Client: My target is ribosomal RNA large subunit methyltransferase H from Campylobacter jejuni: MENNLQVNIFCIQKSDEFKTWSEKYSKLISKYATLKEINVFNKKIALAQNLNAIEAKKSYEEAFMPYKKGYCIALDEKGKDLTSIEFAKLIQDKNELSFFIGGAYGLREEFNQSLDFRLSLSKLTLAHQFVKTLLLEQIYRAFCINNNHPYHK

The starting design is an 86-residue minibinder: GYSEKEKREAFEEILARAEKLLKEAEEAGLNEKYARLLRALIPLAKKLIKNVGEVTDDEFEAVMRIFTLIVDDLQEKLDAFIAANN

In silico complex, binder last:
Amino acid sequence: MENNLQVNIFCIQKSDEFKTWSEKYSKLISKYATLKEINVFNKKIALAQNLNAIEAKKSYEEAFMPYKKGYCIALDEKGKDLTSIEFAKLIQDKNELSFFIGGAYGLREEFNQSLDFRLSLSKLTLAHQFVKTLLLEQIYRAFCINNNHPYHK
Amino acid sequence: GYSEKEKREAFEEILARAEKLLKEAEEAGLNEKYARLLRALIPLAKKLIKNVGEVTDDEFEAVMRIFTLIVDDLQEKLDAFIAANN
């Protein structure tokens, strides 16, 4: 609670069936960092998703642009696979982290390249609704590693 | 670490629990939001089983923690709901 770490999670979700349970990890994370979660889904994104993948990805990028600050991490299937220990090391020395989770079509390659790190949570194409919950679990696990909490075995 | 067989068996167990809970929740009339969650969880579990050879130990632990948290919580809610209606 008393560290100065800011963690921002920006996502694009029409609905979130996992919300009640992801919030349990959000509460656990709050012991280690200030956590901000913003769903940037809007009418422009809704229209773009109905057109095609190219327009959908453009709309995600436009919605995320004002939120780029701190150490910016894209959730990207083609990003780097990190072990939980490697991920804990990545975030250990940061004052502000911003995670970007695209909508159902993912993020545009150029947007991912514009960020500081491209993270892959799984080689599998998991349902995009689940990605936020998995990320929150991984962030909590990383804090447990960095603070010697036995959650990670 | 975990063998592929161990990972598959764990995912199959949690899938079976989720499928049973969905059926019981629908029959008992438990809050519809829990049924929607289980309908989202079940395909994820099936995909992990189908592709278990591509699941790392760290991914396995993370996913199993999340699935177990969800399924245990919903089992508790169902048990309490049934007890309250006795």

How does it sit?

Consultant: Every structure and outcome here is predicted, and none rests on a binding measurement. The binder lays helices 2 and 3 across a largely hydrophobic surface that includes target F18, W21, Y25, L124 and F130. Binder R36, E61 and D73 add salt bridges to target E17, R141 and K24, respectively.

Client: What does R65F+L69W do in helix 3?

Consultant: Predicted binding is reduced, so the start remains the running best. Binder F65 avoids arginine's like-charge encounter with target R141 and lies against target Y25 and Y151, but loses the hydrogen bond to the Y151 backbone. Binder W69 keeps leucine's partners, target W21, K24 and Y25, while some helix 2 contacts disappear. Added bulk or the missing bond may be responsible; the two mutations cannot be separated.

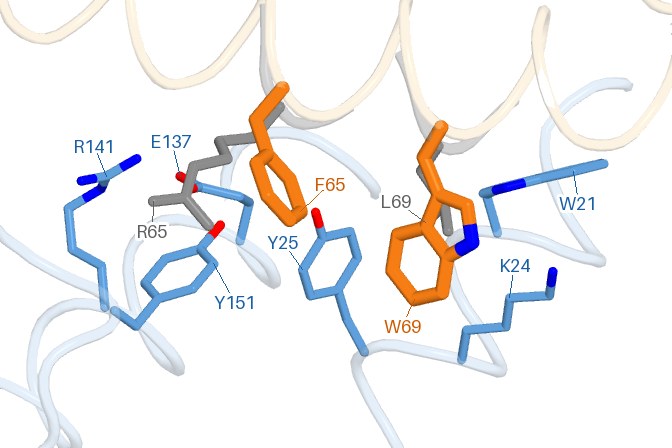
R65F+L69W, with old side chains in gray, new ones in orange and target residues, including W21, Y25, R141 and Y151, in blue. Here and below, any dashes link polar atoms that lie close in one sampled model; some don't hold up in repeat predictions, and the text doesn't count them.

Client: And I66E, in the same helix?

Consultant: It greatly reduces predicted binding and is dropped. Binder I66 nestles among target Y25, F130, T133, L134 and E137, whereas the glutamate variant cannot be placed reliably. Burying a negative charge in a mostly nonpolar pocket, beside another glutamate, is probably too costly.

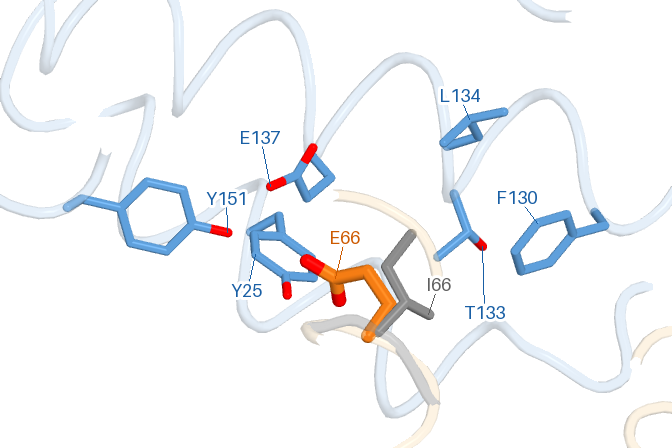
I66E, laid onto the earlier design's pose, among target Y25, F130, T133, L134 and E137.

Client: What about L48F in helix 2?

Consultant: Predicted binding is improved, making this the running best. Leucine only grazes target L124, while phenylalanine rests against both L124 and L126. The larger ring plausibly covers this nonpolar loop patch better, although binder L44 loses touch with target A127.

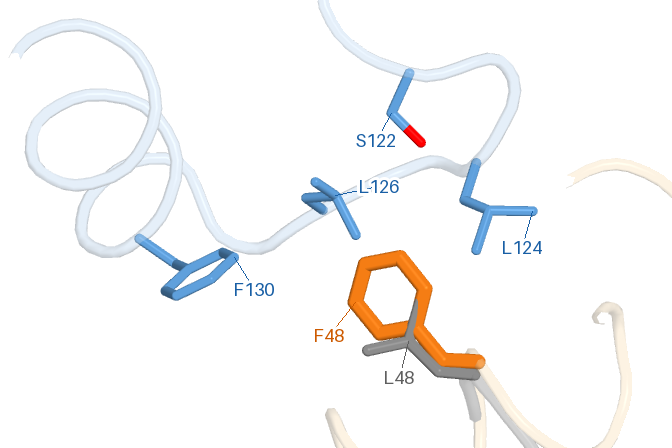
L48F with target S122, L124, L126 and F130.

Client: Does Y2M, in the N-terminal loop, matter?

Consultant: It leaves predicted binding unchanged and is not kept. Neither side chain has a lasting contact with the target.

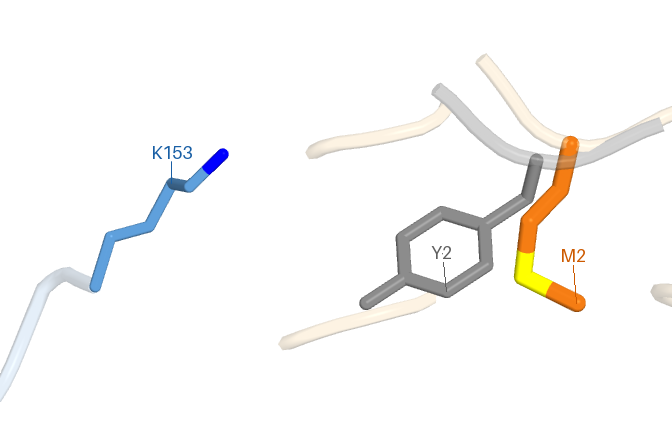
Y2M with target K153.

Client: How does E54L+L74I fare?

Consultant: The pair improves predicted binding and joins L48F in the running best. In helix 2, binder E54 only skims target K123 and L124, whereas leucine settles against both. In helix 3, either residue at 74 meets target W21. Binder R36 also gains packing against target E17. A nonpolar residue at 54 may better suit the target's leucine and the hydrocarbon stem of its lysine, but neither mutation is tested alone.

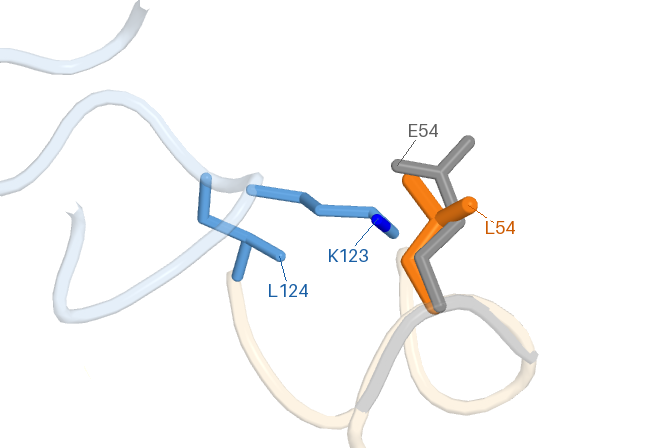
E54L beside target K123 and L124.

Client: What happens with Y34S in helix 2?

Consultant: Predicted binding is reduced, so tyrosine stays. Its ring leans on target W21, a contact serine does not maintain, and binder R36 loses its packing against target E17. The aromatic contact seems worth having.

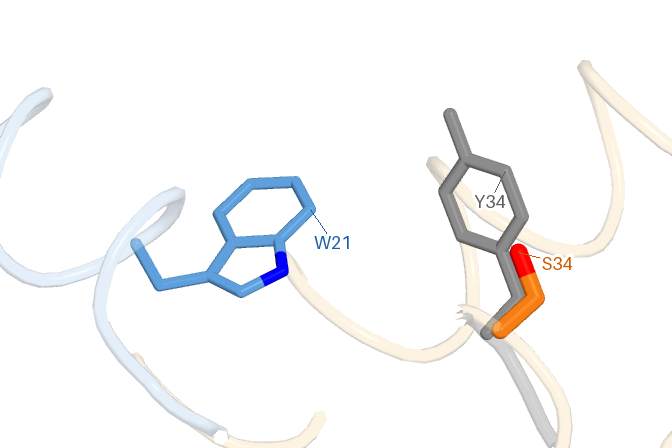
Y34S beside target W21.

Client: And K33H+K47V, both in helix 2?

Consultant: This variant reduces predicted binding and is set aside. Binder K47 hydrogen-bonds to the backbone of target T125; valine cannot, and merely brushes target L124. Binder H33 loses lysine's faint contact with target T20. Elsewhere, binder D73 gains a salt bridge to target K24, while binder R36 loses packing against target E17. Shortening residue 47 is a plausible cause, though not an isolated one.

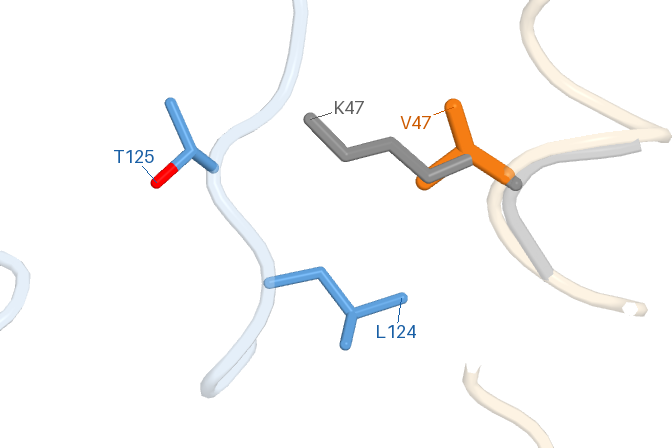
K47V with target L124 and T125.

Client: What does L44A do, midway along helix 2?

Consultant: Predicted binding is sharply reduced, and leucine is retained. Binder L44 presses against target F130, while alanine has no steady partner. The truncation probably leaves a cavity in the hydrophobic interface.

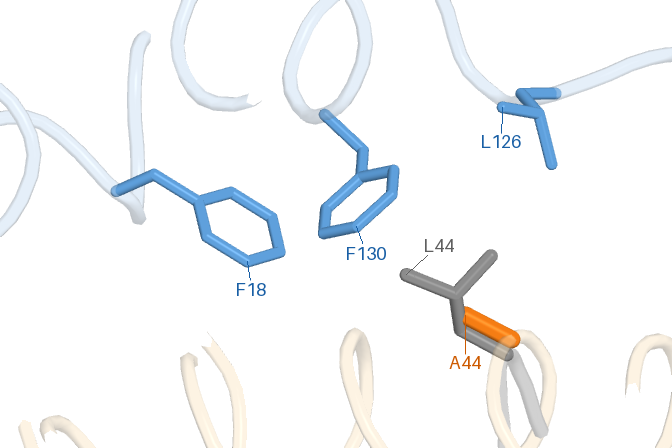
L44A with target F18, L126 and F130.

Client: And L37A, two turns earlier?

Consultant: Here predicted binding is improved, and the mutation enters the running best. Leucine touches target E17, F18 and W21; alanine keeps only W21. However, binder A40 now meets target E17, and binder L44 meets target F18. The smaller side chain may let its neighbors sit closer.

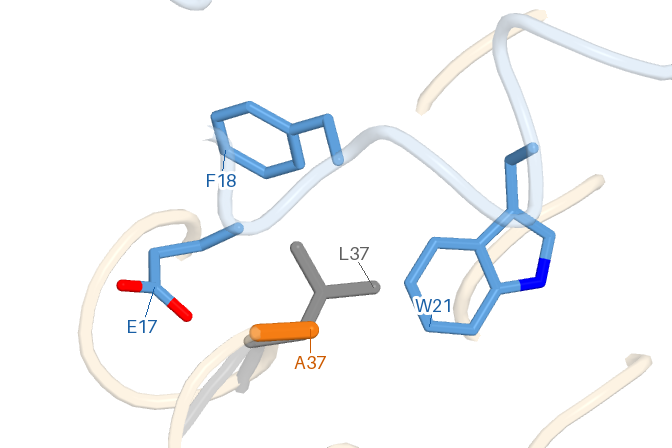
L37A with target E17, F18 and W21.

Client: What comes of L44W+E59G?

Consultant: Predicted binding is reduced, so neither is kept. Binder W44 trades leucine's partners, target F18 and F130, for target T125, L126 and A127. In helix 3, glycine removes binder E59's hydrogen bond and packing with target S122. Binder R36 also loses its salt bridge to target E17, and binder F48 parts from target L126. Tryptophan may be too large, and glycine may also loosen the helix; either could contribute.

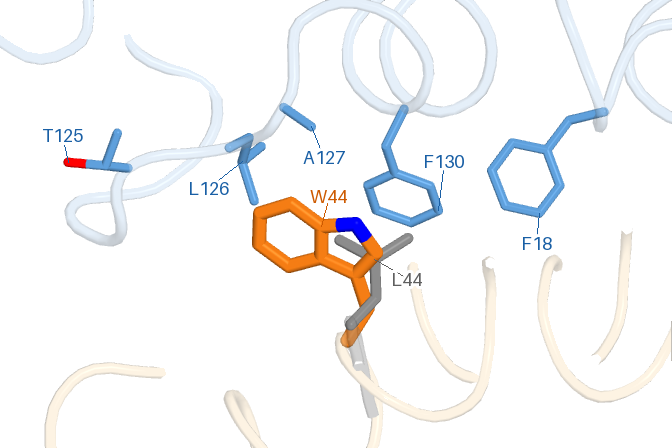
L44W with target F18, T125, L126, A127 and F130.

Client: How about K47M in helix 2?

Consultant: Predicted binding is unchanged, and lysine stays. Methionine keeps the contact with target L124 but gives up the hydrogen bond to the target T125 backbone. That bond therefore looks dispensable, and the earlier valine variant may have suffered more from lost reach.

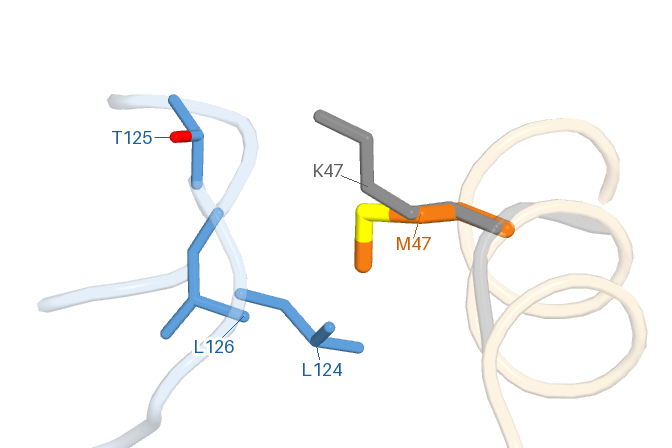
K47M with target L124, T125 and L126.

Client: And I70F in helix 3?

Consultant: With predicted binding essentially unchanged, the running best stands. Both side chains contact target F18 and W21, though binder A40 loses touch with target E17. The site seems to accept a ring without rewarding it.

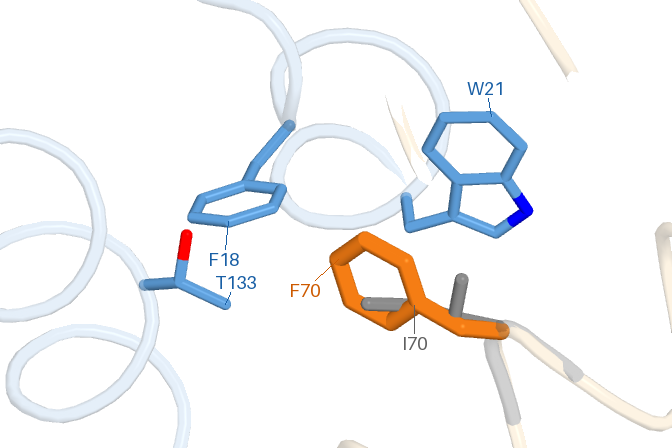
I70F with target F18, W21 and T133.

Client: What if F48L restores the starting residue?

Consultant: That leaves predicted binding about the same, and phenylalanine is kept. Binder F48 now lies against target L124, L126 and F130, while leucine scarcely reaches L124 and L126. The contacts do not explain why the ring helps earlier but is dispensable here; the intervening mutations may compensate.

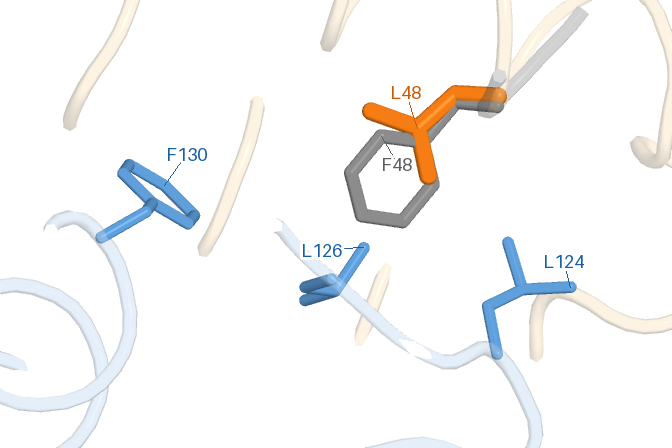
F48L with target L124, L126 and F130.

Client: And F48I?

Consultant: Predicted binding is again unchanged, so it is not adopted. Isoleucine holds only target L124, while binder L44 gains target L126 and loses target F18. Neighboring nonpolar side chains may share the job of covering this patch.

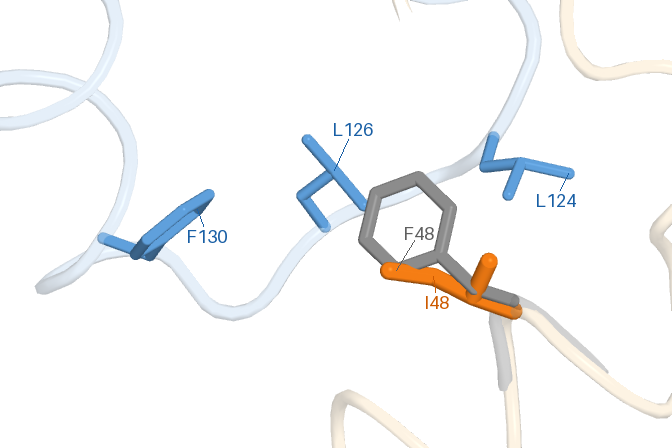
F48I with target L124, L126 and F130.

Client: What does K33H+L54M do in helix 2?

Consultant: The pair leaves predicted binding unchanged and is not carried forward. Where lysine grazes target T20, binder H33 hydrogen-bonds to it and touches target W21. Binder M54 keeps leucine's contact with target L124 and adds target K123. These extra contacts bring no evident benefit.

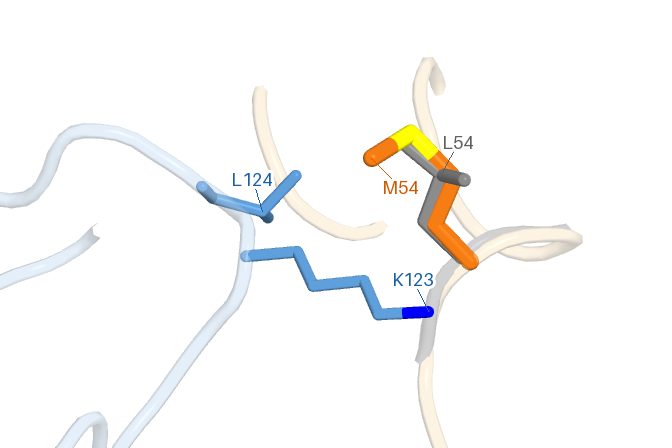
L54M beside target K123 and L124.

Client: And E19Q+A35P, in helices 1 and 2?

Consultant: Predicted binding is unchanged, and so is the running best. Neither position engages the target steadily, before or after. Proline can disrupt a helix, but no binding penalty shows here.

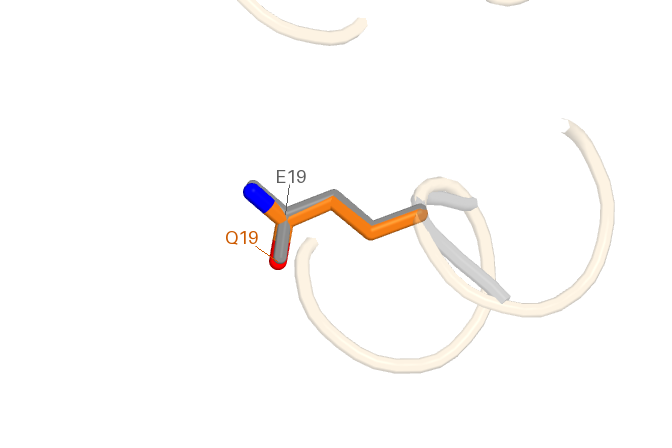
E19Q, with no target residue close enough to be drawn.

Client: Which design ranks best overall?

Consultant: The one carrying L37A+L48F+E54L+L74I. Its predicted binding is greatly improved over the start, and its interface is modelled with confidence. Its sequence is: GYSEKEKREAFEEILARAEKLLKEAEEAGLNEKYARALRALIPLAKKFIKNVGLVTDDEFEAVMRIFTLIVDDIQEKLDAFIAANN

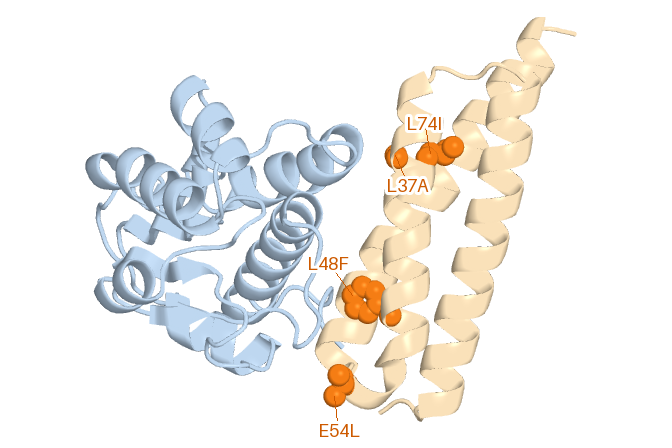
The final complex, with the target pale blue, the binder pale orange and side chains that differ from the start as orange spheres.

Client: So what does this target want from a binder?

Consultant: The predictions favor a well-fitted hydrophobic core, above all binder I66 in the pocket around target Y25, F130 and L134, and binder L44 against target F18 and F130. Near target W21, they favor an aromatic residue at binder position 34 and a small one at 37, while 70 accepts isoleucine or phenylalanine. Along the target's L124 loop, they suggest a long side chain at binder 47 and nonpolar ones at 48 and 54, with some freedom of shape. Binder R36, D58, E59, E61, R65 and D73 supply polar contacts whose individual worth is untested.

The predictions argue against a negative charge at binder 66 and against truncating 44 or 34. Less certainly, because these mutations come in pairs, they also disfavor large aromatics at 44, 65 and 69, valine at 47 and glycine at 59.